The target was a LysR family transcriptional regulator from Thermoprotei. The site centred on a largely hydrophobic β-strand at its N-terminus, together with nearby helices and loops that present a mixture of charged and nonpolar side chains.

Target sequence: MVVCILIMRPKSFSIRVGEKEIEVGWKALEVLRIIRAKGSIRAASEELGLSYRNVIRIVRTLEKDVGGKLVITRRGRGAKAMLTELGEEIVSTYVSSRIEALSARNKIPARVISITSEGLSAIVVAETAPSIVKILITREALNELGIKVNDTVDLVVKASNIAIVK

The starting design was a 65-residue minibinder: SDDEFIENMIEALKEYAEKNGYSFEIIRRFYEGEDYDLQIIIVIIRDKNGNPVIIVFFFIMYVDQ

A model of the two together, with the target as the first chain:
């Protein structure tokens, strides 16, 4: 079984620090996010396919640009890293902004046919009409899947990634 | 979130491999381009004979707004 999943994100973000806004690339923001999630610079290096030295340089460059420490490290066995309060604020803004920037690219008319509440959540079942959907994939994914015009494909979207607008 | 979705799927694939005595391999790549940057995560699960039974590609594409 072969499955290909495409996720789209903005390449850079404008982050407000004090009175100024700075443009920060996704790579620096991903380094911070992974350090928050995994507690290690090595994890960020591995997940992004970057050298340890490059990860350190990315962090230091961003700290210079924002004028403050973002990552605290401890030497010794199992080198651990964590975010400062400023680092945490930046990552939280990044994650929120990332979701908002890409949410409105496709609009699919649908009729709600049922609603089932489960605790604090609800499952909405909706019937769609035929719609044109725009899908951005890499050239590599296109080639690996062997997609040609007139092919029948399945479009897979996680239920929680579908926003309802009235 | 997208991060939770990816991590949960990778963990579920790892658990599936462990339950069946299958191998679990993860490959992470990064590409910087003029029009977009790309992260690629590949999970490969092989049976006891080395035959791939599951391959999952995650393509995370970073584009200008």
């Amino acid at each position: 079984m072969v499955v290909c999943i495409l996720i789209m994100r903005p390449k850079s973000f404008s982050i407000r620090v004090g009175e100024k806004e700075i443009e920060v690339g996704w790579k620096a923001l991903e380094v911070l996010r992974i350090i928050r999630a995994k507690g290690s610079i090595r994890a960020a290096s591995e997940e992004l396919g970057l050298s340890y030295r490059n990860v350190i340089r990315i962090v230091r460059t961003l700290e210079k640009d924002v004028g403050g420490k973002l990552v605290i490290t401890r030497r010794g066995r199992g080198a651990k890293a964590m975010l400062t309060e400023l680092g945490e604020e930046i990552v939280s803004t990044y994650v929120s902004s990332r979701i908002e920037a890409l949410s409105a690219r496709n609009k699919i008319p649908a009729r709600v046919i049922s609603i089932t509440s489960e605790g604090l959540s609800a499952i909405v079942v909706a019937e769609t009409a035929p719609s044109i959907v725009k899908i951005l994939i890499t050239r590599e994914a296109l080639n690996e899947l062997g997609i040609k015009v007139n092919d029948t494909v399945d479009l897979v979207v996680k239920a929680s990634n579908i926003a309802i607008v009235k | 979130s997208d991060d939770e979705f990816i991590e949960n799927m990778i963990e579920a694939l790892k658990e599936y491999a462990e339950k069946n005595g299958y191998s679990f391999e993860i490959i992470r790549r990064f590409y910087e381009g003029e029009d977009y940057d790309l992260q690629i995560i590949i999970v490969i699960i092989r049976d006891k004979n080395g035959n791939p039974v599951i391959i999952v590609f995650f393509f995370i594409m970073y584009v200008d707004q």

Every structure and binding outcome described here came from computational prediction, and none was measured.

In the starting model, the binder's third strand paired with the target's N-terminal strand, with backbone hydrogen bonds running from binder positions 53 through 63 to the target stretch from Met1 to Lys11. The binder's first helix lay over target Ile5 and Ile7, while its first and second strands reached target Trp26, Lys27 and Glu47. Each step mutated the best design so far, called the parent, and was judged against it.

The first step was F59H+I60L, in the binder's third strand. Phe59 had packed against target Cys4, Leu6 and Ala141, and Ile60 against target Ile7 and Arg9. The pair was predicted to impair binding, so the starting design remained the parent. His59 kept the strand pairing and lost only the Ala141 contact, while Leu60 touched the same residues as before. A polar imidazole may suit this greasy patch poorly, and leucine favors strands less than isoleucine does, but the two effects could not be separated.

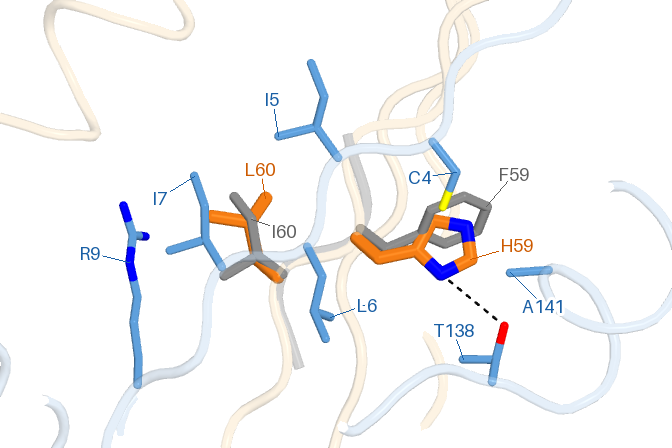
F59H+I60L beside target Cys4, Leu6, Ile7, Arg9 and Ala141, with old side chains in gray, new ones in orange and target residues in blue. The close-ups each come from a single predicted structure, whose polar contacts are dashed; some don't hold up in repeat predictions, and the text doesn't count them.

Next came F30L+Q65M. In the binder's first strand, Phe30 had rested on target Lys27, while the C-terminal Gln65 had touched target Pro10 and hydrogen-bonded to the backbone of Ser12. The predicted effect was positive, and this variant became the parent. Leu30 now lay against target Trp26, and Met65 against Pro10 and Arg105. Leucine on an indole ring and methionine alongside an arginine both offer nonpolar packing, so either could have supplied the gain.

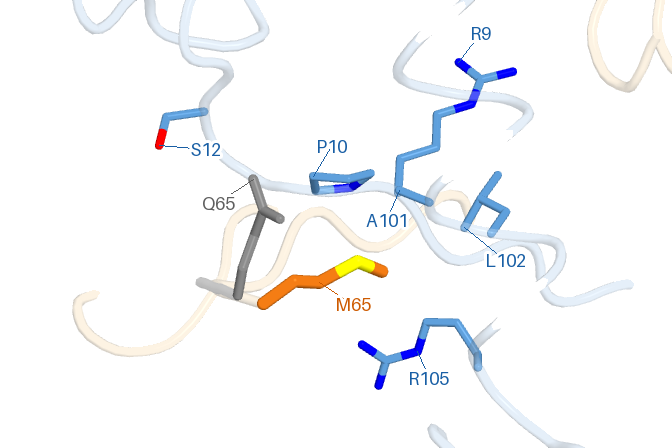
Q65M with target Pro10, Ser12 and Arg105.

The third step combined L38E+M61Q+V63A. Binder Leu38, in the second strand, had no consistent partner on the target. Met61 had paired through its backbone with target Ile7 and Arg9 and leaned on Leu136, and Val63 had continued the pairing to Arg9 and Lys11. The result was a far poorer predicted binder and was discarded. It could not be placed reliably on the target, which left no new contacts to interpret. Removing three hydrophobic strand residues at once may have undermined the binder's sheet or its docking edge.

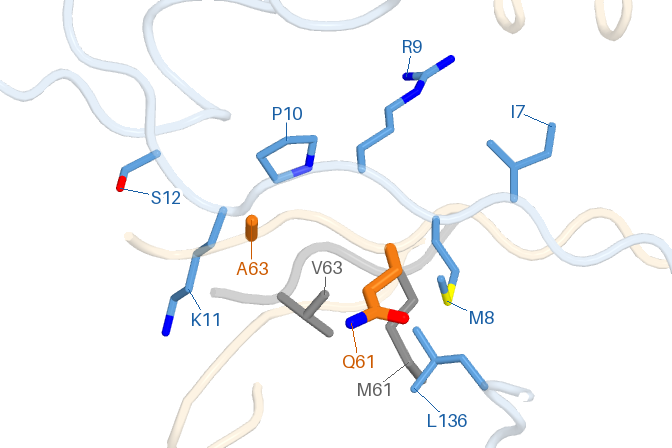
M61Q+V63A, with the variant laid onto the parent's pose, near target Ile7, Arg9, Lys11 and Leu136.

D37L+Y62R altered two binder residues that shared target Trp26. Asp37, in the second strand, had hydrogen-bonded to it. Tyr62, in the third, had nestled among Trp26, Lys11 and Arg9, with a hydrogen bond to the arginine. These mutations were predicted to impair binding severely, and the parent was kept. The modelled complex was too uncertain to show contacts. Plausibly, leucine could not replace the aspartate's hydrogen bond, and arginine brought positive charge to an already positive patch.

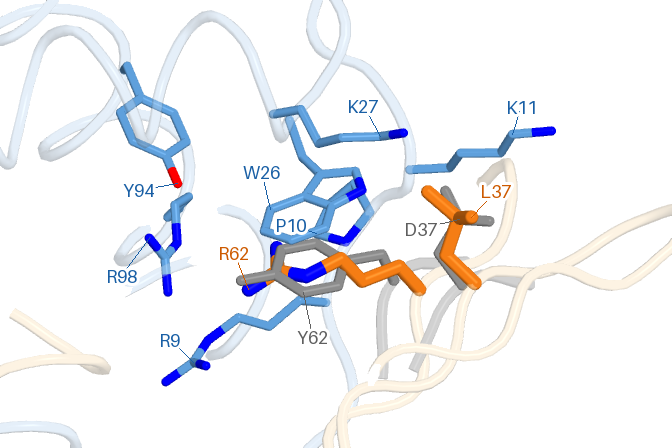
D37L+Y62R among target Arg9, Lys11, Trp26 and Lys27.

In R28Q+L30I+F59Y, the outgoing binder residues were Arg28 and Leu30, which had touched target Glu47 and Trp26 respectively from the first strand, and Phe59, which had covered target Cys4 and Leu6. The predicted effect was strongly negative, and nothing was carried forward. The contacts did not explain so large a drop. Gln28 gained hydrogen bonds to the target backbone from Glu46 to Leu48, Ile30 touched Trp26 and Leu50, and Tyr59 kept the old packing, although binder Met65 left Arg105. A hydroxyl in the nonpolar surroundings of position 59 was one possible cost.

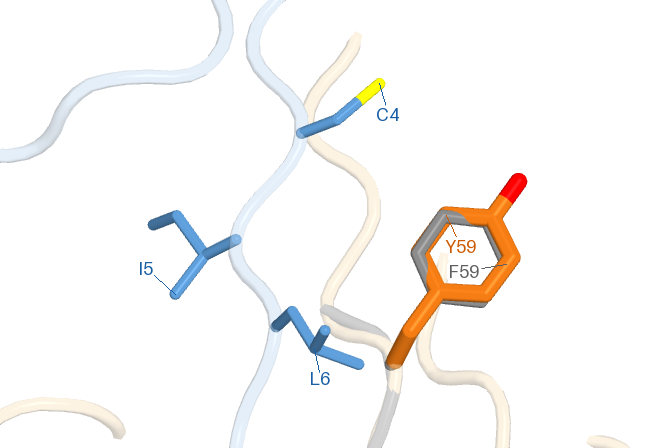
F59Y beside target Cys4, Ile5 and Leu6, with the parent laid onto the variant's pose.

The sixth step, M61L+Y62D, changed neighbors in the binder's pairing strand. Met61 had contacted target Leu136, and Tyr62 had sat against target Arg9, Lys11 and Trp26. This was a much poorer predicted binder, so the parent stood. No trustworthy binding geometry emerged. Aspartate might seem a good match for arginine and lysine, but it lacks the reach and broad face of a tyrosine ring, which may have mattered more than charge. A contribution from M61L could not be excluded.

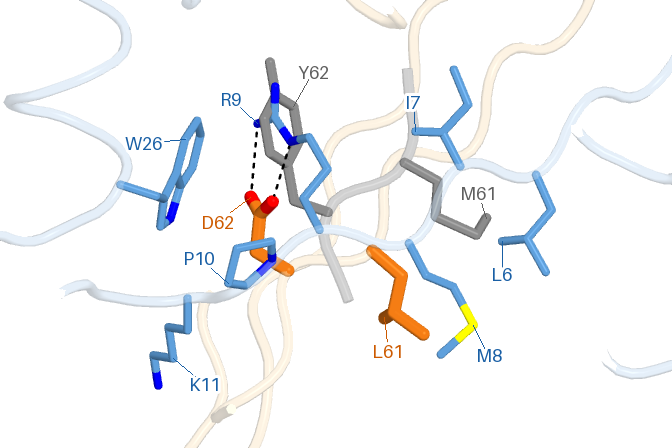
M61L+Y62D with target Met8, Arg9, Lys11 and Trp26.

D37M+D64W followed. Binder Asp37 had both packed against and hydrogen-bonded to target Trp26, whereas Asp64, in the binder's tail, had only grazed target Lys11. The combination was predicted to impair binding greatly and was dropped. The binder's position on the target was again unresolved. As with D37L, a nonpolar side chain had replaced a hydrogen-bond acceptor, which hinted that the bond to Trp26 mattered, though neither mutation was tested alone.

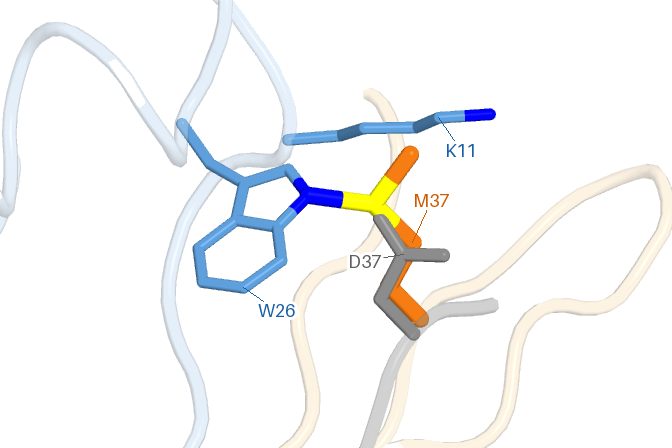
D37M next to target Lys11 and Trp26.

The eighth step was E34D+F59I. Glu34, in a binder loop, had brushed target Lys11, and Phe59 had lain on target Cys4 and Leu6. The predicted effect was neutral, and the parent was retained. Both new residues reproduced the old contacts. Position 59 apparently did not require an aromatic ring. Since the variants carrying histidine or tyrosine there had fared worse, a fully nonpolar side chain seemed the likelier requirement.

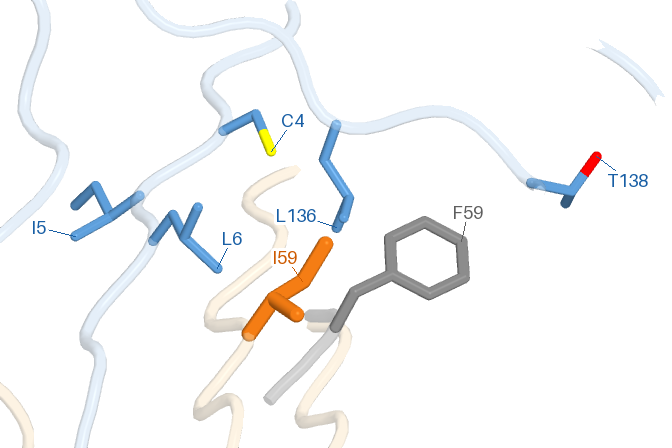
F59I with target Cys4, Leu6, Leu136 and Thr138.

F57Q+Y62M returned to the third strand, where binder Phe57 had covered target Val2 and Cys4, and Tyr62 had hydrogen-bonded to target Arg9 amid its packing contacts. The variant was a poorer predicted binder and was set aside. Gln57 kept its backbone bonds and Cys4 but lost Val2. Met62 packed against target Arg9, Pro10, Lys11 and Trp26 without the hydrogen bond, and binder Ile54, Val56 and Met65 lost contacts too. Methionine may have replaced some of the tyrosine's packing while leaving its polar role unfilled.

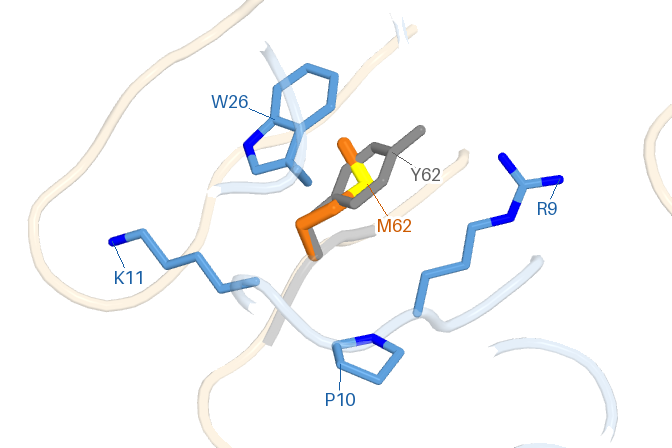
Y62M among target Arg9, Pro10, Lys11 and Trp26, with the parent laid onto the variant's pose.

The tenth step introduced R28Y+F58L. Binder Arg28 had leaned on target Glu47, and Phe58, in the third strand, on target Ile5. Together the mutations were predicted to improve binding, and both passed into the new parent. Tyr28 spread across target Glu46 and Glu47, and Leu58 reached both Ile5 and Ile7. Binder Glu7 also no longer sat near the like-charged Glu47, although Phe59 lost its contact with target Cys4. Broader packing at either mutated position may have helped.

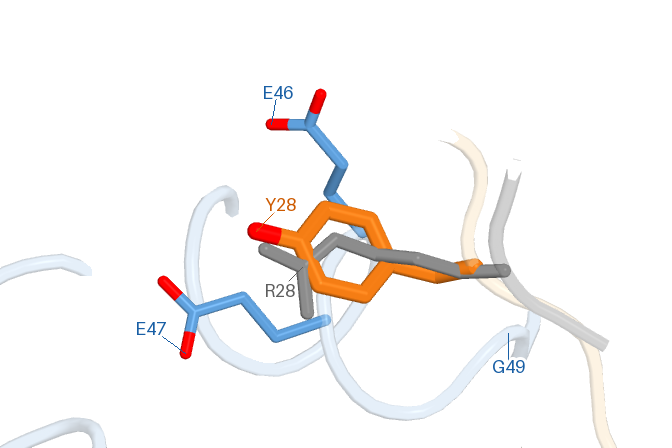
R28Y beside target Glu46, Glu47 and Gly49.

V53T was then tried alone. Binder Val53, at the beginning of the paired stretch, had met target Met1 only through backbone hydrogen bonding. Predicted binding was essentially unchanged, and the mutation was not adopted at this step. Thr53 paired in the same way, probably because threonine keeps valine's strand-friendly β-branched shape.

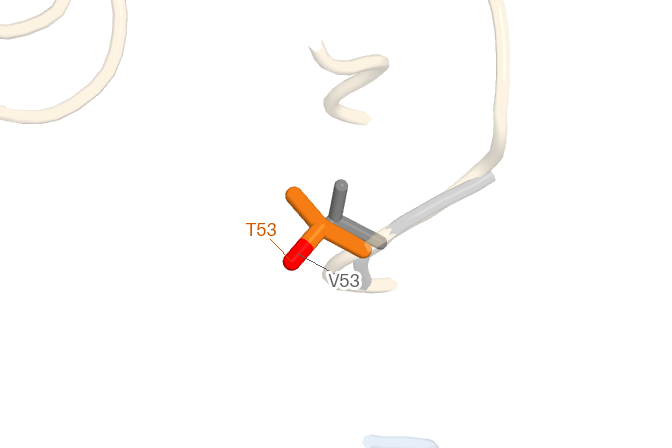
V53T, with no target residue near enough to be drawn.

Another single mutation, F57V, shortened the binder side chain that had packed against target Val2 and Cys4. The variant was neither a better nor a poorer predicted binder, so Phe57 stayed. Val57 gave up that packing but preserved the backbone bonds to target Val3 and Ile5. Strand pairing thus seemed to matter more here than bulk. By inference, the cost of F57Q+Y62M had come from glutamine's polarity or from losing Tyr62.

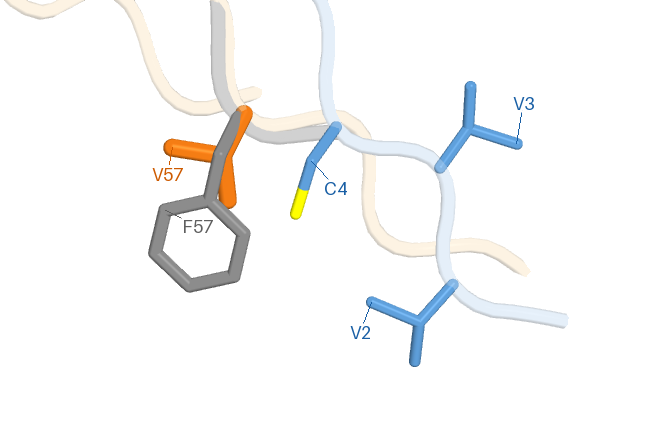
F57V with target Val2, Val3 and Cys4.

The thirteenth step was Y28E+F57M+V63Y. Binder Tyr28 had lain across target Glu46 and Glu47, Phe57 on Val2 and Cys4, and Val63 on Met8. The predicted effect was sharply negative, and the parent was left as it was. Glu28 made only faint contact with the two glutamates, Met57 kept Cys4, and Tyr63 touched target Met8, Arg9, Pro10 and Leu136. Neither this wider contact nor a new salt bridge from binder Asp35 to target Arg139 compensated. Charge repulsion at position 28 was a likely cause, though tyrosine may also have been too bulky at position 63.

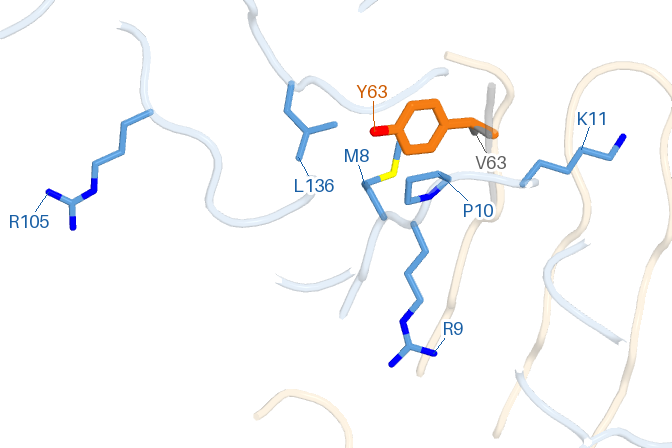
V63Y among target Met8, Arg9, Pro10 and Leu136.

Q39L+V53T+V56F came next. Binder Gln39, in the second strand, had hydrogen-bonded to the backbone of target Glu47. Val53 had paired with target Met1, and Val56 had scarcely reached Val3 and Ile5. This was a better predicted binder, and all three mutations were carried forward. Leu39 packed against target Leu48, and Phe56 settled onto Val3 and Ile5, while binder Phe5, Ile60 and Val63 each shed some packing. Because V53T alone had been neutral, the gain probably came from the new hydrophobic contacts at position 39, position 56 or both.

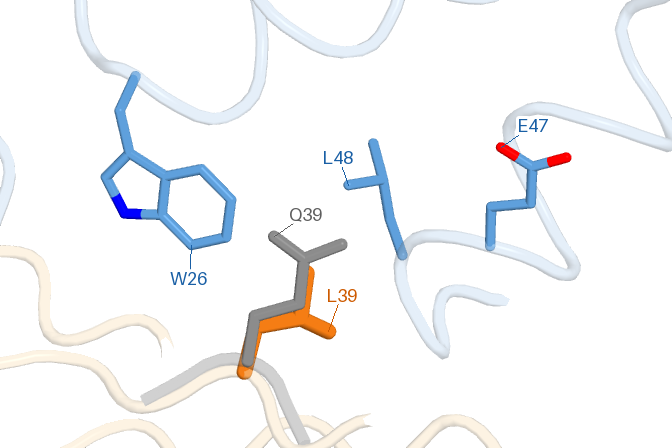
Q39L near target Trp26, Glu47 and Leu48.

D3Q changed the binder's first helix. Asp3 had formed salt bridges with target Arg9, Arg33 and Arg98 while lying close to the like-charged Glu30. The mutation was predicted to improve binding and joined the parent. Gln3 hydrogen-bonded to Arg9 and still packed against Arg33, and binder Phe5 regained target Ile5. A neutral amide may have avoided repulsion from Glu30 and been easier to strip of water, outweighing the lost salt bridges.

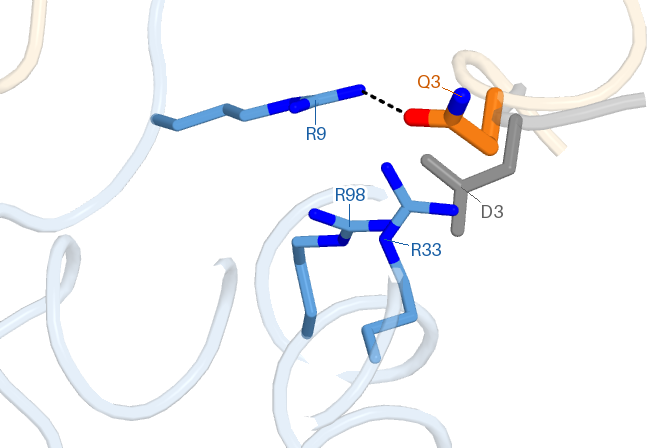
D3Q with target Arg9, Arg33 and Arg98.

D64E lengthened an acidic residue in the binder's tail, where Asp64 had made only glancing contact with target Lys11. It was predicted to leave binding about the same and was not kept. Glu64 merely skimmed target Lys11 and Arg139, which suggested that this position lay at the margin of the interface.

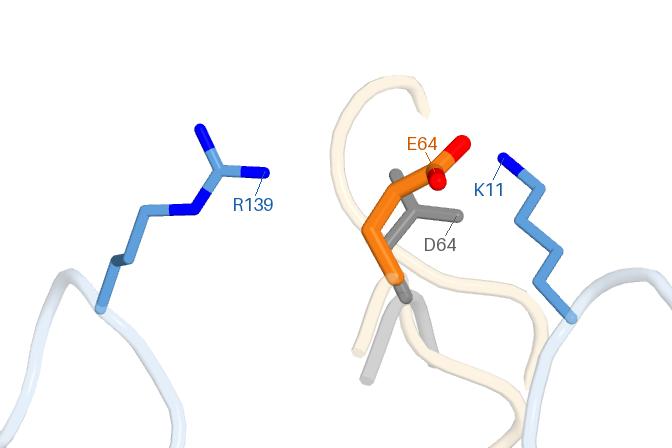
D64E beside target Lys11 and Arg139.

The best design overall carried D3Q+R28Y+F30L+Q39L+V53T+V56F+F58L+Q65M. It was a far better predicted binder than the starting design, and its interface was modelled with confidence.

Final sequence: SDQEFIENMIEALKEYAEKNGYSFEIIYRLYEGEDYDLLIIIVIIRDKNGNPTIIFFLFIMYVDM

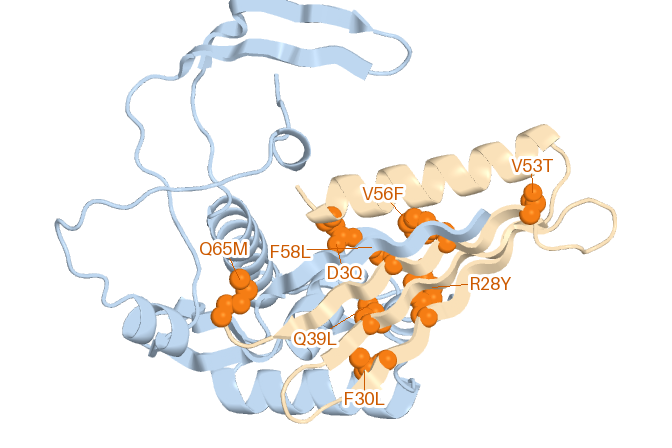
The whole final complex, with the target in pale blue, the binder in pale orange and the side chains that differ from the start as orange spheres.

Against this target, the predictions favored a binder strand, positions 53 to 63, paired with target Met1 to Lys11 and lined mostly with hydrophobic side chains. Binder Phe56 and Leu58 covered target Val3, Ile5 and Ile7, while Met61 lay on Leu6 and Met8. Position 59 accepted phenylalanine or isoleucine, position 57 phenylalanine or valine, and position 53 valine or threonine. Around target Trp26, the favored arrangement was a tyrosine at binder position 62 that also bonded to Arg9, a hydrogen-bonding aspartate at 37 and a leucine at 30. Farther out, the better predicted binders had tyrosine at 28 against target Glu46 and Glu47, leucine at 39 against Leu48, methionine at 65 against Pro10, and neutral glutamine at 3 among the mixed charges.

The predictions disfavored variants that replaced binder Tyr62 or Asp37, put polar groups at positions 57, 59 or 61, exchanged Val63 for a much smaller or larger residue, or pointed an acid from position 28 at the target's glutamates. Those mutations all arrived in combinations, so their individual costs remained inferences, and D3Q was the only predicted gain traced to a single mutation.